# Shaping an antibody against a carboxymuconolactone decarboxylase family protein

A proline, flanked by a histidine and a tryptophan, marks a short loop between helices in our target, a carboxymuconolactone decarboxylase family protein from an unclassified Streptomyces. The binder is an antibody Fv. All structures and outcomes here are computed rather than measured, so real binding may differ.

Target sequence: MTDRQRELIILRTAHRRGGSFVYDRHRAIAGSCGLDTRETAATAQALGEHPWADGELALLEASDALAAGEPLPQPLWDRLAGELPPEQLIELLILTGQCATMCATLGALHTPPDGGRTLSDGDSP

Starting Fv: VH: QVQLKESGPGLVQPSQTLSLTCTVSGFLLYSYNINWVRQATGRGLEWMGGVWADGDTYYNSALKSRLTITRDTSKSQVFLKMHSLQSEDTATYYCARAVLSKKKGYALFTAWGQGTTVTVSS VL: DIQMTQSPASLSASLGETVTIECRASEDINDNLAWYQQKPGKSPQLLIYNADHLYTGVPSRFSGSGSGTQYSLKINSLQSEDVASYFCQHGYDFPWTFGGGTKLELK

Backbone model:
Amino acid sequence: MTDRQRELIILRTAHRRGGSFVYDRHRAIAGSCGLDTRETAATAQALGEHPWADGELALLEASDALAAGEPLPQPLWDRLAGELPPEQLIELLILTGQCATMCATLGALHTPPDGGRTLSDGDSP
Amino acid sequence: QVQLKESGPGLVQPSQTLSLTCTVSGFLLYSYNINWVRQATGRGLEWMGGVWADGDTYYNSALKSRLTITRDTSKSQVFLKMHSLQSEDTATYYCARAVLSKKKGYALFTAWGQGTTVTVSS
Amino acid sequence: DIQMTQSPASLSASLGETVTIECRASEDINDNLAWYQQKPGKSPQLLIYNADHLYTGVPSRFSGSGSGTQYSLKINSLQSEDVASYFCQHGYDFPWTFGGGTKLELK
Repeated sequence: MTDRQRELIILRTAHRRGGSFVYDRHRAIAGSCGLDTRETAATAQALGEHPWADGELALLEASDALAAGEPLPQPLWDRLAGELPPEQLIELLILTGQCATMCATLGALHTPPDGGRTLSDGDSP
Repeated sequence: QVQLKESGPGLVQPSQTLSLTCTVSGFLLYSYNINWVRQATGRGLEWMGGVWADGDTYYNSALKSRLTITRDTSKSQVFLKMHSLQSEDTATYYCARAVLSKKKGYALFTAWGQGTTVTVSS
Repeated sequence: DIQMTQSPASLSASLGETVTIECRASEDINDNLAWYQQKPGKSPQLLIYNADHLYTGVPSRFSGSGSGTQYSLKINSLQSEDVASYFCQHGYDFPWTFGGGTKLELK
């Protein structure tokens, strides 16, 4: 997959998972991956609010479903399988999972309640 | 592939009701905005109305009194019903997927069906 | 309603020429301007959105410009497949309206 395609998937997955650290880091480098500022902002908006290319829209829809822990709807699967070689389809699945895991890990590290100190912020209740 | 296809009668008599169906494939209907646009010879393109992803409907005020748009997301279909047809309703009718941003104040039509020609006889 | 006025209504040009089509809105539409191409017997297809953004898959010889109430579509190095009608459309406010169209033909 291209750098642009990977960045779209990462931004969308991080947005849908609430991974603000991952999202903000990738927003900062999105320009070097072929996204302009408008496109980058659009990854955090409803998909029907930006004129995504149909191939990119399929990737963003897949990111939404996988971020929600849902199987890909059959029409979307058939489209992706018809447009992507098998290795890129596997890359999409792995990338969304890796991004989701990173978002969960960083979320846990920033807000652990304990009898002592938090790792990322001060006075949590 | 993303596709939209209009179907319905090609010939209708004056004062009758037009019923058209837009069948979509390659995308999830409840995630997108579908609109109807018609084109009469010599009159150009006219936006008629649409159904948005959330199910809300909006109509061109010139047509609102006789136009109803509905959808069935389980069948991937959008329907147009227009009453009291007259000869000036003779046109090619298109369904189109619209991009809408209320914050940016724009709408545009990114995918169009092939169109279906409706002639109101007289 | 916002009225969209296109000029010219028809245009003849030779292969390789550069052509410009104008579109004027009756009020400021804040760059919410799209251009569509309709080849004979076909449905419209999006070319340009937000006044100057090329839609995916559109050849780079197409470009859009303008702001406020005045917008232009430019076709560099005219090709035979560019024979079509061209429409501008504002999406700024309800109802969304189209220009009257420009029919482009080869000499």

The prefixes H: and L: mark the heavy and light chains, and target residues carry none. Numbering is sequential along each chain. The starting Fv has no reliable placement on the target, and each trial edits the best design so far, called the parent sequence.

## Trial 1. L:Tyr49Trp

Next to the parent sequence, the L:Tyr49Trp variant is predicted to bind the target better. The Fv now takes a defined position, with this framework tryptophan against Arg38, His50 and Pro51. Its broad indole probably covers that patch more fully than tyrosine can. The edit is carried forward.

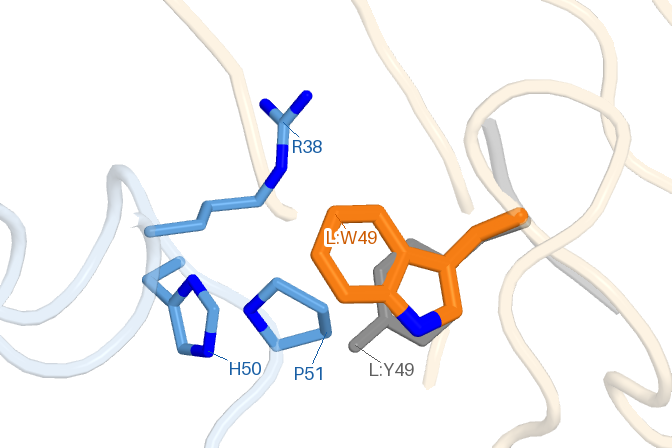
L:Tyr49Trp is shown with the old side chain in gray, the new one in orange, and target residues Arg38, His50 and Pro51 in blue. Each close-up shows one of several predicted models, with close polar atoms joined by dashes; only those that persist from model to model count as bonds in the text.

## Trial 2. H:Gly26Ser and H:Tyr32Leu

With the parent sequence as the baseline, H:Gly26Ser plus H:Tyr32Leu lowers predicted affinity. In the parent's CDR-H1, the glycine backbone hydrogen-bonds to Arg79, while the tyrosine rests on Leu57 and Glu61 and hydrogen-bonds to the latter. The variant cannot be placed reliably. Leucine lacks the tyrosine's hydroxyl and serine restricts the backbone, so either edit could be responsible.

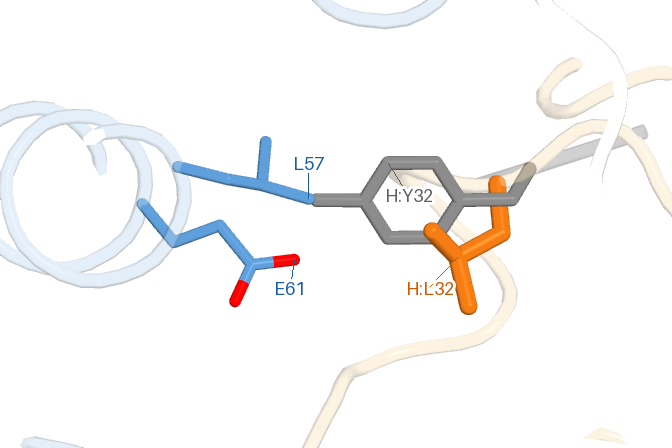
H:Tyr32Leu is shown with target residues Leu57 and Glu61.

## Trial 3. H:Leu28Phe and H:Val99Arg

If H:Leu28Phe and H:Val99Arg are tested together, they are expected to come out far behind the parent sequence. The leucine originally lies against Pro73, and the CDR-H3 valine against Glu49, His50 and Pro51. Afterward, no dependable arrangement emerges. Arginine looks like a partner for Glu49, but either larger side chain may crowd a close fit.

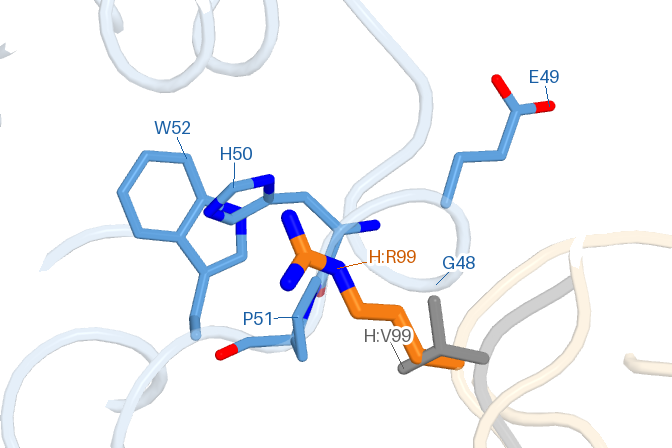
H:Val99Arg, laid onto the parent's pose, is shown with target residues Gly48 to Trp52.

## Trial 4. H:Val99Ser

Assessed for binding, the H:Val99Ser variant is predicted to hold the target far less strongly than the parent sequence. A complex with valine nestled against Glu49, His50 and Pro51 gives way to an uncertain one. This edit isolates the position, and suggests that small, polar serine cannot replace valine's branched, nonpolar surface.

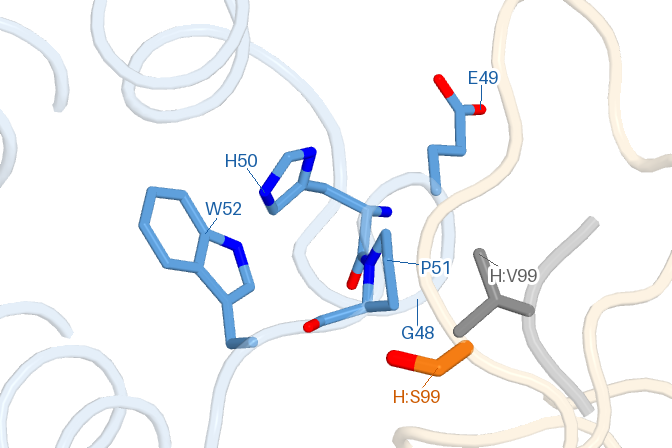
H:Val99Ser, superimposed on the parent's pose, appears beside target residues Gly48 to Trp52.

## Trial 5. L:His53Trp

For predicted binding, L:His53Trp is roughly neutral. The CDR-L2 histidine both touches Arg38 and hydrogen-bonds to it. Tryptophan keeps only the packing, and L:Trp49 loses its own contact with that arginine. The larger ring may simply compensate for what is lost, and the parent sequence stays.

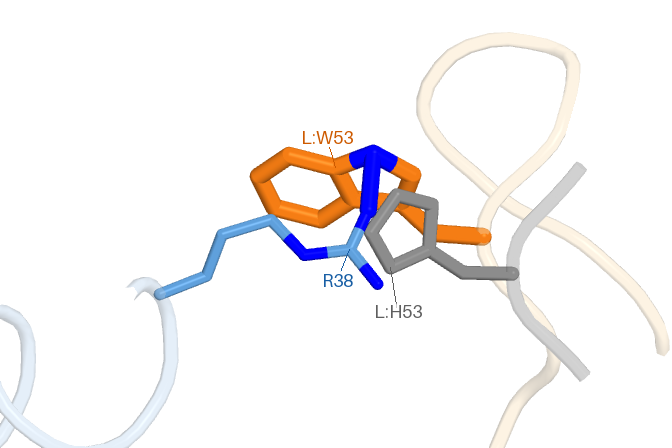
L:His53Trp is shown with target residue Arg38.

## Trial 6. H:Arg97Val and L:Thr56Phe

With H:Arg97Val and L:Thr56Phe, modelled binding drops. The parent's CDR-H3 arginine forms a salt bridge with Asp54, and its CDR-L2 threonine sits against the target's Ala53. The variant's placement is unresolved. Valine cannot pair with a carboxylate, and phenylalanine may be too bulky, but the trial does not separate these effects.

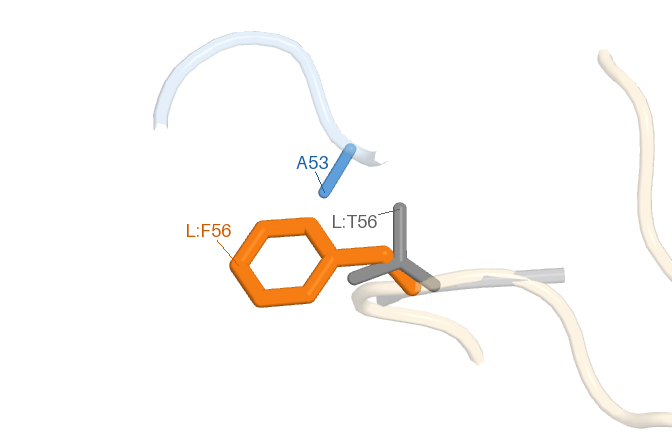
L:Thr56Phe is shown with target residue Ala53.

## Trial 7. H:Leu28Phe and H:Leu108Val

Next to the parent sequence, the variant with H:Leu28Phe and H:Leu108Val is predicted to bind far worse. These leucines meet Pro73 and Pro51 respectively, and without them the Fv finds no convincing position. Both replacements remain hydrophobic, which suggests that shape matters against at least one of the proline rings.

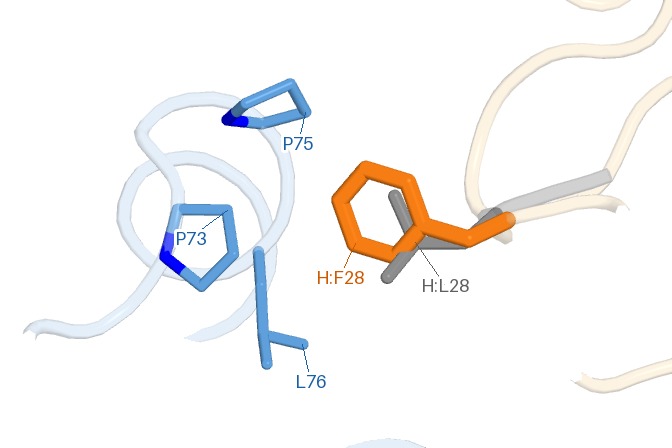
H:Leu28Phe is shown with target residues Pro73, Pro75 and Leu76.

## Trial 8. H:Leu100Asp and L:His53Tyr

With the parent sequence as the baseline, H:Leu100Asp plus L:His53Tyr raises predicted affinity. The CDR-H3 aspartate keeps leucine's backbone-to-backbone hydrogen bond with Gly48. Tyrosine preserves both the packing and the hydrogen bond at Arg38, where tryptophan kept only packing. H:Lys102 also comes to rest on Glu49. That addition may help, though the contacts single out neither edit. Both are carried forward.

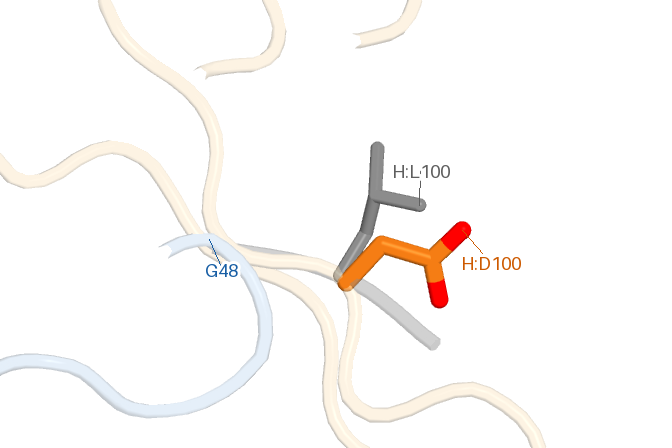
H:Leu100Asp is shown with target residue Gly48.

## Trial 9. H:Arg97Val and H:Tyr106Val

If tested, H:Arg97Val with H:Tyr106Val is expected to fall behind the parent sequence. The Asp54 salt bridge disappears, with no lasting contact in its place. Further along CDR-H3, tyrosine's hydrogen bond to the Glu49 backbone gives way to a valine that only grazes Arg38, Glu49 and Pro51. H:Tyr32 also leaves Leu47, H:Lys102 leaves Glu49 and H:Leu108 leaves Pro51, suggesting a wider loosening.

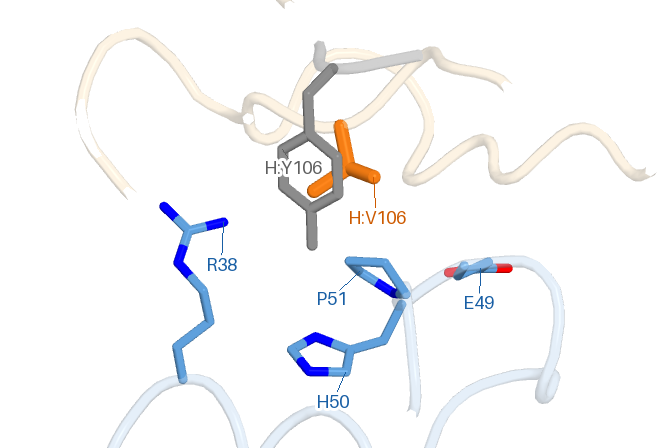
H:Tyr106Val is shown with target residues Arg38, Glu49, His50 and Pro51.

## Trial 10. H:Phe27Ala and H:Tyr106Pro

Assessed for binding, the variant with H:Phe27Ala and H:Tyr106Pro is predicted to hold the target far more strongly than the parent sequence. The CDR-H1 alanine, like phenylalanine before it, merely skims Glu61 and Arg79. Proline gives up the bond to the Glu49 backbone and hardly reaches Arg38.

These direct contacts do not explain the gain, so we look elsewhere. H:Tyr32 leaves Leu47 and hydrogen-bonds to Arg79, H:Arg97 exchanges its Asp54 salt bridge for a hydrogen bond to the Trp52 backbone, and H:Val2 leaves Asp54. Less bulk in one loop and a stiffer backbone in the other may let the heavy chain settle differently. Both edits are carried forward.

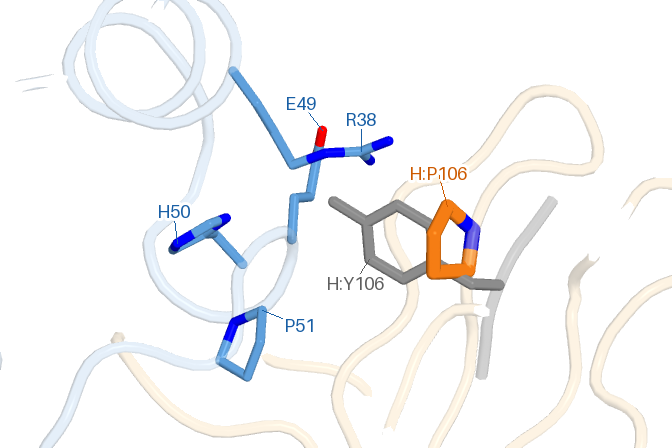
H:Tyr106Pro is shown with target residues Arg38, Glu49, His50 and Pro51.

## Trial 11. H:Ala53Val

For predicted binding, H:Ala53Val is detrimental. Neither side chain at this CDR-H2 position stays in contact with the target, so the effect is presumably indirect. H:Arg97 gains a hydrogen bond to the His50 backbone, but H:Tyr32 loses its bond to Arg79, perhaps because the added bulk shifts neighboring loops.

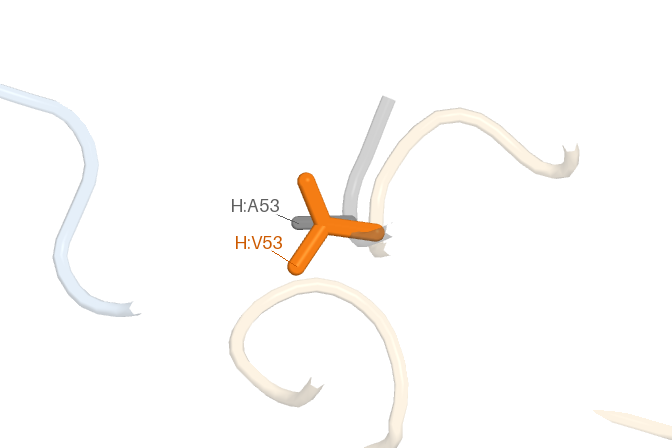
H:Ala53Val is shown with no target residue close enough to draw.

## Trial 12. H:Ser101Asn and L:Trp96Tyr

With H:Ser101Asn and L:Trp96Tyr, computed binding drops. Asparagine presses against Glu49, which serine only brushes, while H:Lys102 loses its contact there. Neither aromatic at the CDR-L3 position engages the target consistently. L:Tyr55 meets Pro51, and L:Tyr53 recovers its packing and hydrogen bond at Arg38, which have lapsed in the current parent. The added contacts leave the decline unexplained, although displacing the lysine may contribute.

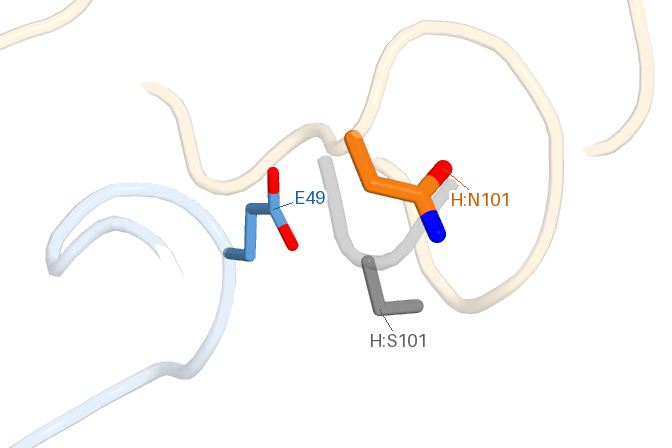
H:Ser101Asn is shown with target residue Glu49.

## Trial 13. H:Tyr32Asn

Next to the parent sequence, the H:Tyr32Asn variant is predicted to bind about equally well. Asparagine keeps the Glu61 hydrogen bond but loses the ring's packing and the bond to Arg79. H:Val2 moves from Arg79 to Asp54, while the backbones of H:Gln1 and H:Leu28 gain bonds to Glu83 and Glu61 respectively. These adjustments apparently offset the missing ring. The parent sequence keeps tyrosine.

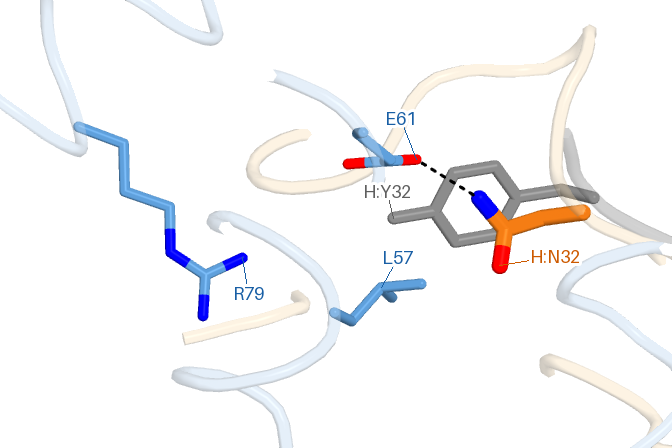
H:Tyr32Asn is shown with target residues Leu57, Glu61 and Arg79.

## Trial 14. H:Ala27Phe and H:Tyr30Ala

With the parent sequence as the baseline, H:Ala27Phe plus H:Tyr30Ala lowers predicted affinity. The restored phenylalanine only grazes Glu61, and neither H:Tyr30 nor its replacement makes a lasting contact. Yet the older arrangement returns: H:Arg97 trades Trp52 for Asp54, H:Tyr32 trades Arg79 for Leu47, and H:Val2 meets Asp54. H:Asn33 also loses its hydrogen bond to the Gly48 backbone. This hints that H:Phe27 alters how the Fv sits, though H:Tyr30Ala may share the cost.

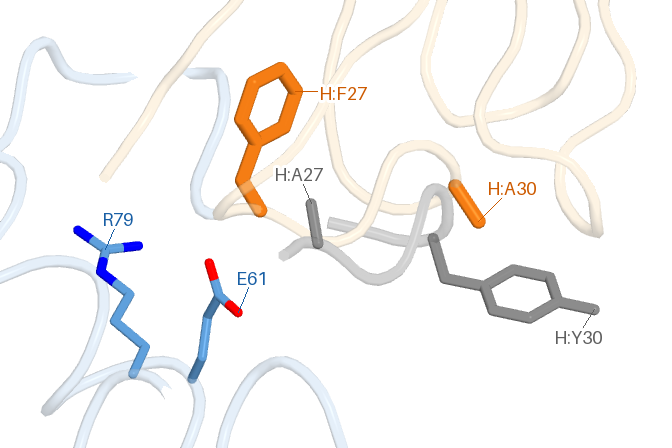
H:Ala27Phe and H:Tyr30Ala are shown with target residues Glu61 and Arg79.

## Trial 15. H:Ala27Phe and H:Ser101Asn

If tested, H:Ala27Phe with H:Ser101Asn is expected to finish far behind the parent sequence. Phenylalanine, like alanine, scarcely meets Glu61 and Arg79, but H:Arg97 and H:Tyr32 again revert to Asp54 and Leu47. Asparagine again replaces H:Lys102 against Glu49, and L:Tyr53 touches Arg38. Each rearrangement has now accompanied the same edit twice, which makes both edits suspect without isolating either.

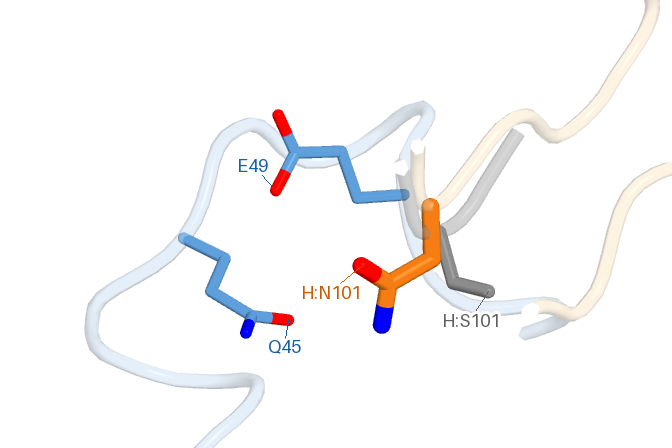
H:Ser101Asn is shown with target residues Gln45 and Glu49.

## Trial 16. H:Ser31Lys and H:Arg97Gln

Assessed for binding, the variant with H:Ser31Lys and H:Arg97Gln is predicted to hold the target far less strongly than the parent sequence. Serine lightly brushes Leu47, Gly48 and Glu61, whereas lysine forms a salt bridge with Asp64 but approaches the positive Arg12. Glutamine loses the Trp52 backbone bond and only skims Leu57. L:Tyr55 gains contact with Pro51, while H:Tyr32 loses its Arg79 bond. Repulsion, the missing arginine or both may outweigh the new salt bridge.

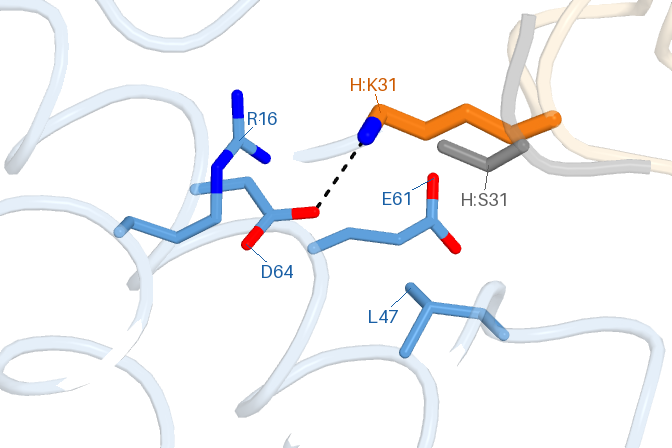
H:Ser31Lys is shown with target residues Arg16, Leu47, Glu61 and Asp64.

## Trial 17. H:Tyr32Asn and H:Arg97Ser

For predicted binding, H:Tyr32Asn with H:Arg97Ser is strongly detrimental. Asparagine again keeps only the Glu61 bond, and serine loses arginine's hold on Trp52 without finding another partner. H:Leu28 gains packing and a backbone bond at Glu61, but H:Val2, H:Lys102 and H:Leu108 leave Arg79, Glu49 and Pro51 respectively. Since H:Tyr32Asn alone is about neutral, losing the arginine is the likely cause, at least in this combination.

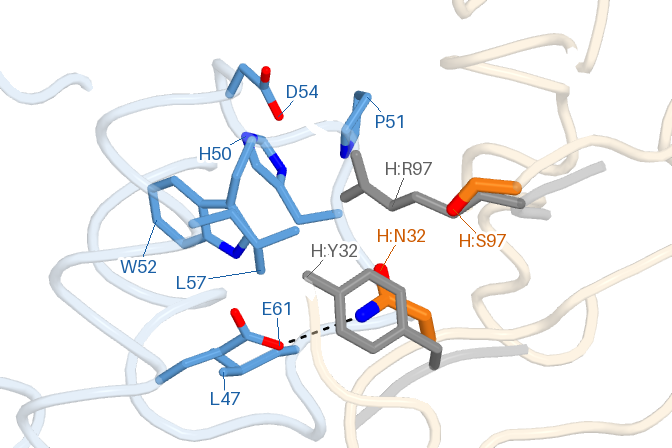
H:Tyr32Asn and H:Arg97Ser are shown with target residues including Pro51, Trp52, Asp54 and Glu61.

## What this target wants

The best design comes from trial 10 and carries H:Phe27Ala, H:Leu100Asp, H:Tyr106Pro, L:Tyr49Trp and L:His53Tyr. It has a confidently modelled interface and is predicted to bind far better than the starting Fv.

Final Fv: VH: QVQLKESGPGLVQPSQTLSLTCTVSGALLYSYNINWVRQATGRGLEWMGGVWADGDTYYNSALKSRLTITRDTSKSQVFLKMHSLQSEDTATYYCARAVDSKKKGPALFTAWGQGTTVTVSS VL: DIQMTQSPASLSASLGETVTIECRASEDINDNLAWYQQKPGKSPQLLIWNADYLYTGVPSRFSGSGSGTQYSLKINSLQSEDVASYFCQHGYDFPWTFGGGTKLELK

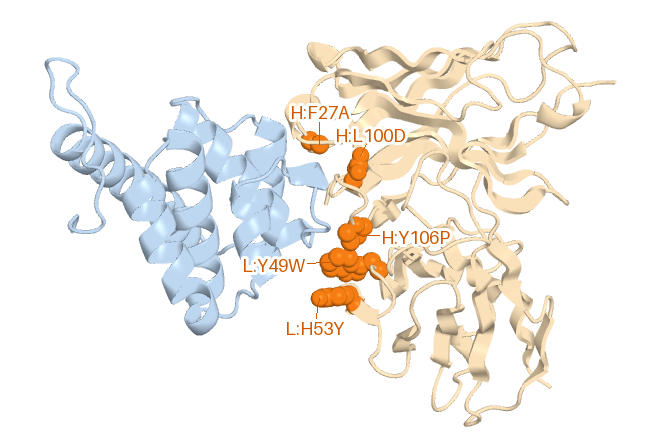
The final complex shows the target in pale blue, the binder in pale orange, and side chains that differ from the start as orange spheres.

The predictions favor close nonpolar packing around Pro51. The clearest evidence supports a broad aromatic at L:Trp49 and a compact, branched side chain at H:Val99, with H:Leu108 and H:Thr110 completing the cover. Around this center, H:Asn33 and the H:Asp100 backbone bond to the Gly48 backbone, H:Lys102 lies against Glu49, and H:Arg97 reaches the Trp52 backbone. Every variant lacking that arginine fares worse, although each carries a second edit.

Farther out, the predictions favor a hydrogen-bonding partner for Glu61, either H:Tyr32 or an asparagine, and retain H:Leu28 against Pro73 and the H:Gly26 backbone at Arg79. Small H:Ala27 and rigid H:Pro106 are favored as a pair, as are H:Asp100 and L:Tyr53.

The predictions disfavor polar replacements for H:Val99 and a bulkier valine at H:Ala53. With less certainty, because the edits come in pairs, they also argue against phenylalanine in place of H:Ala27 or H:Leu28, asparagine in place of H:Ser101, and a positive charge near the target's Arg12.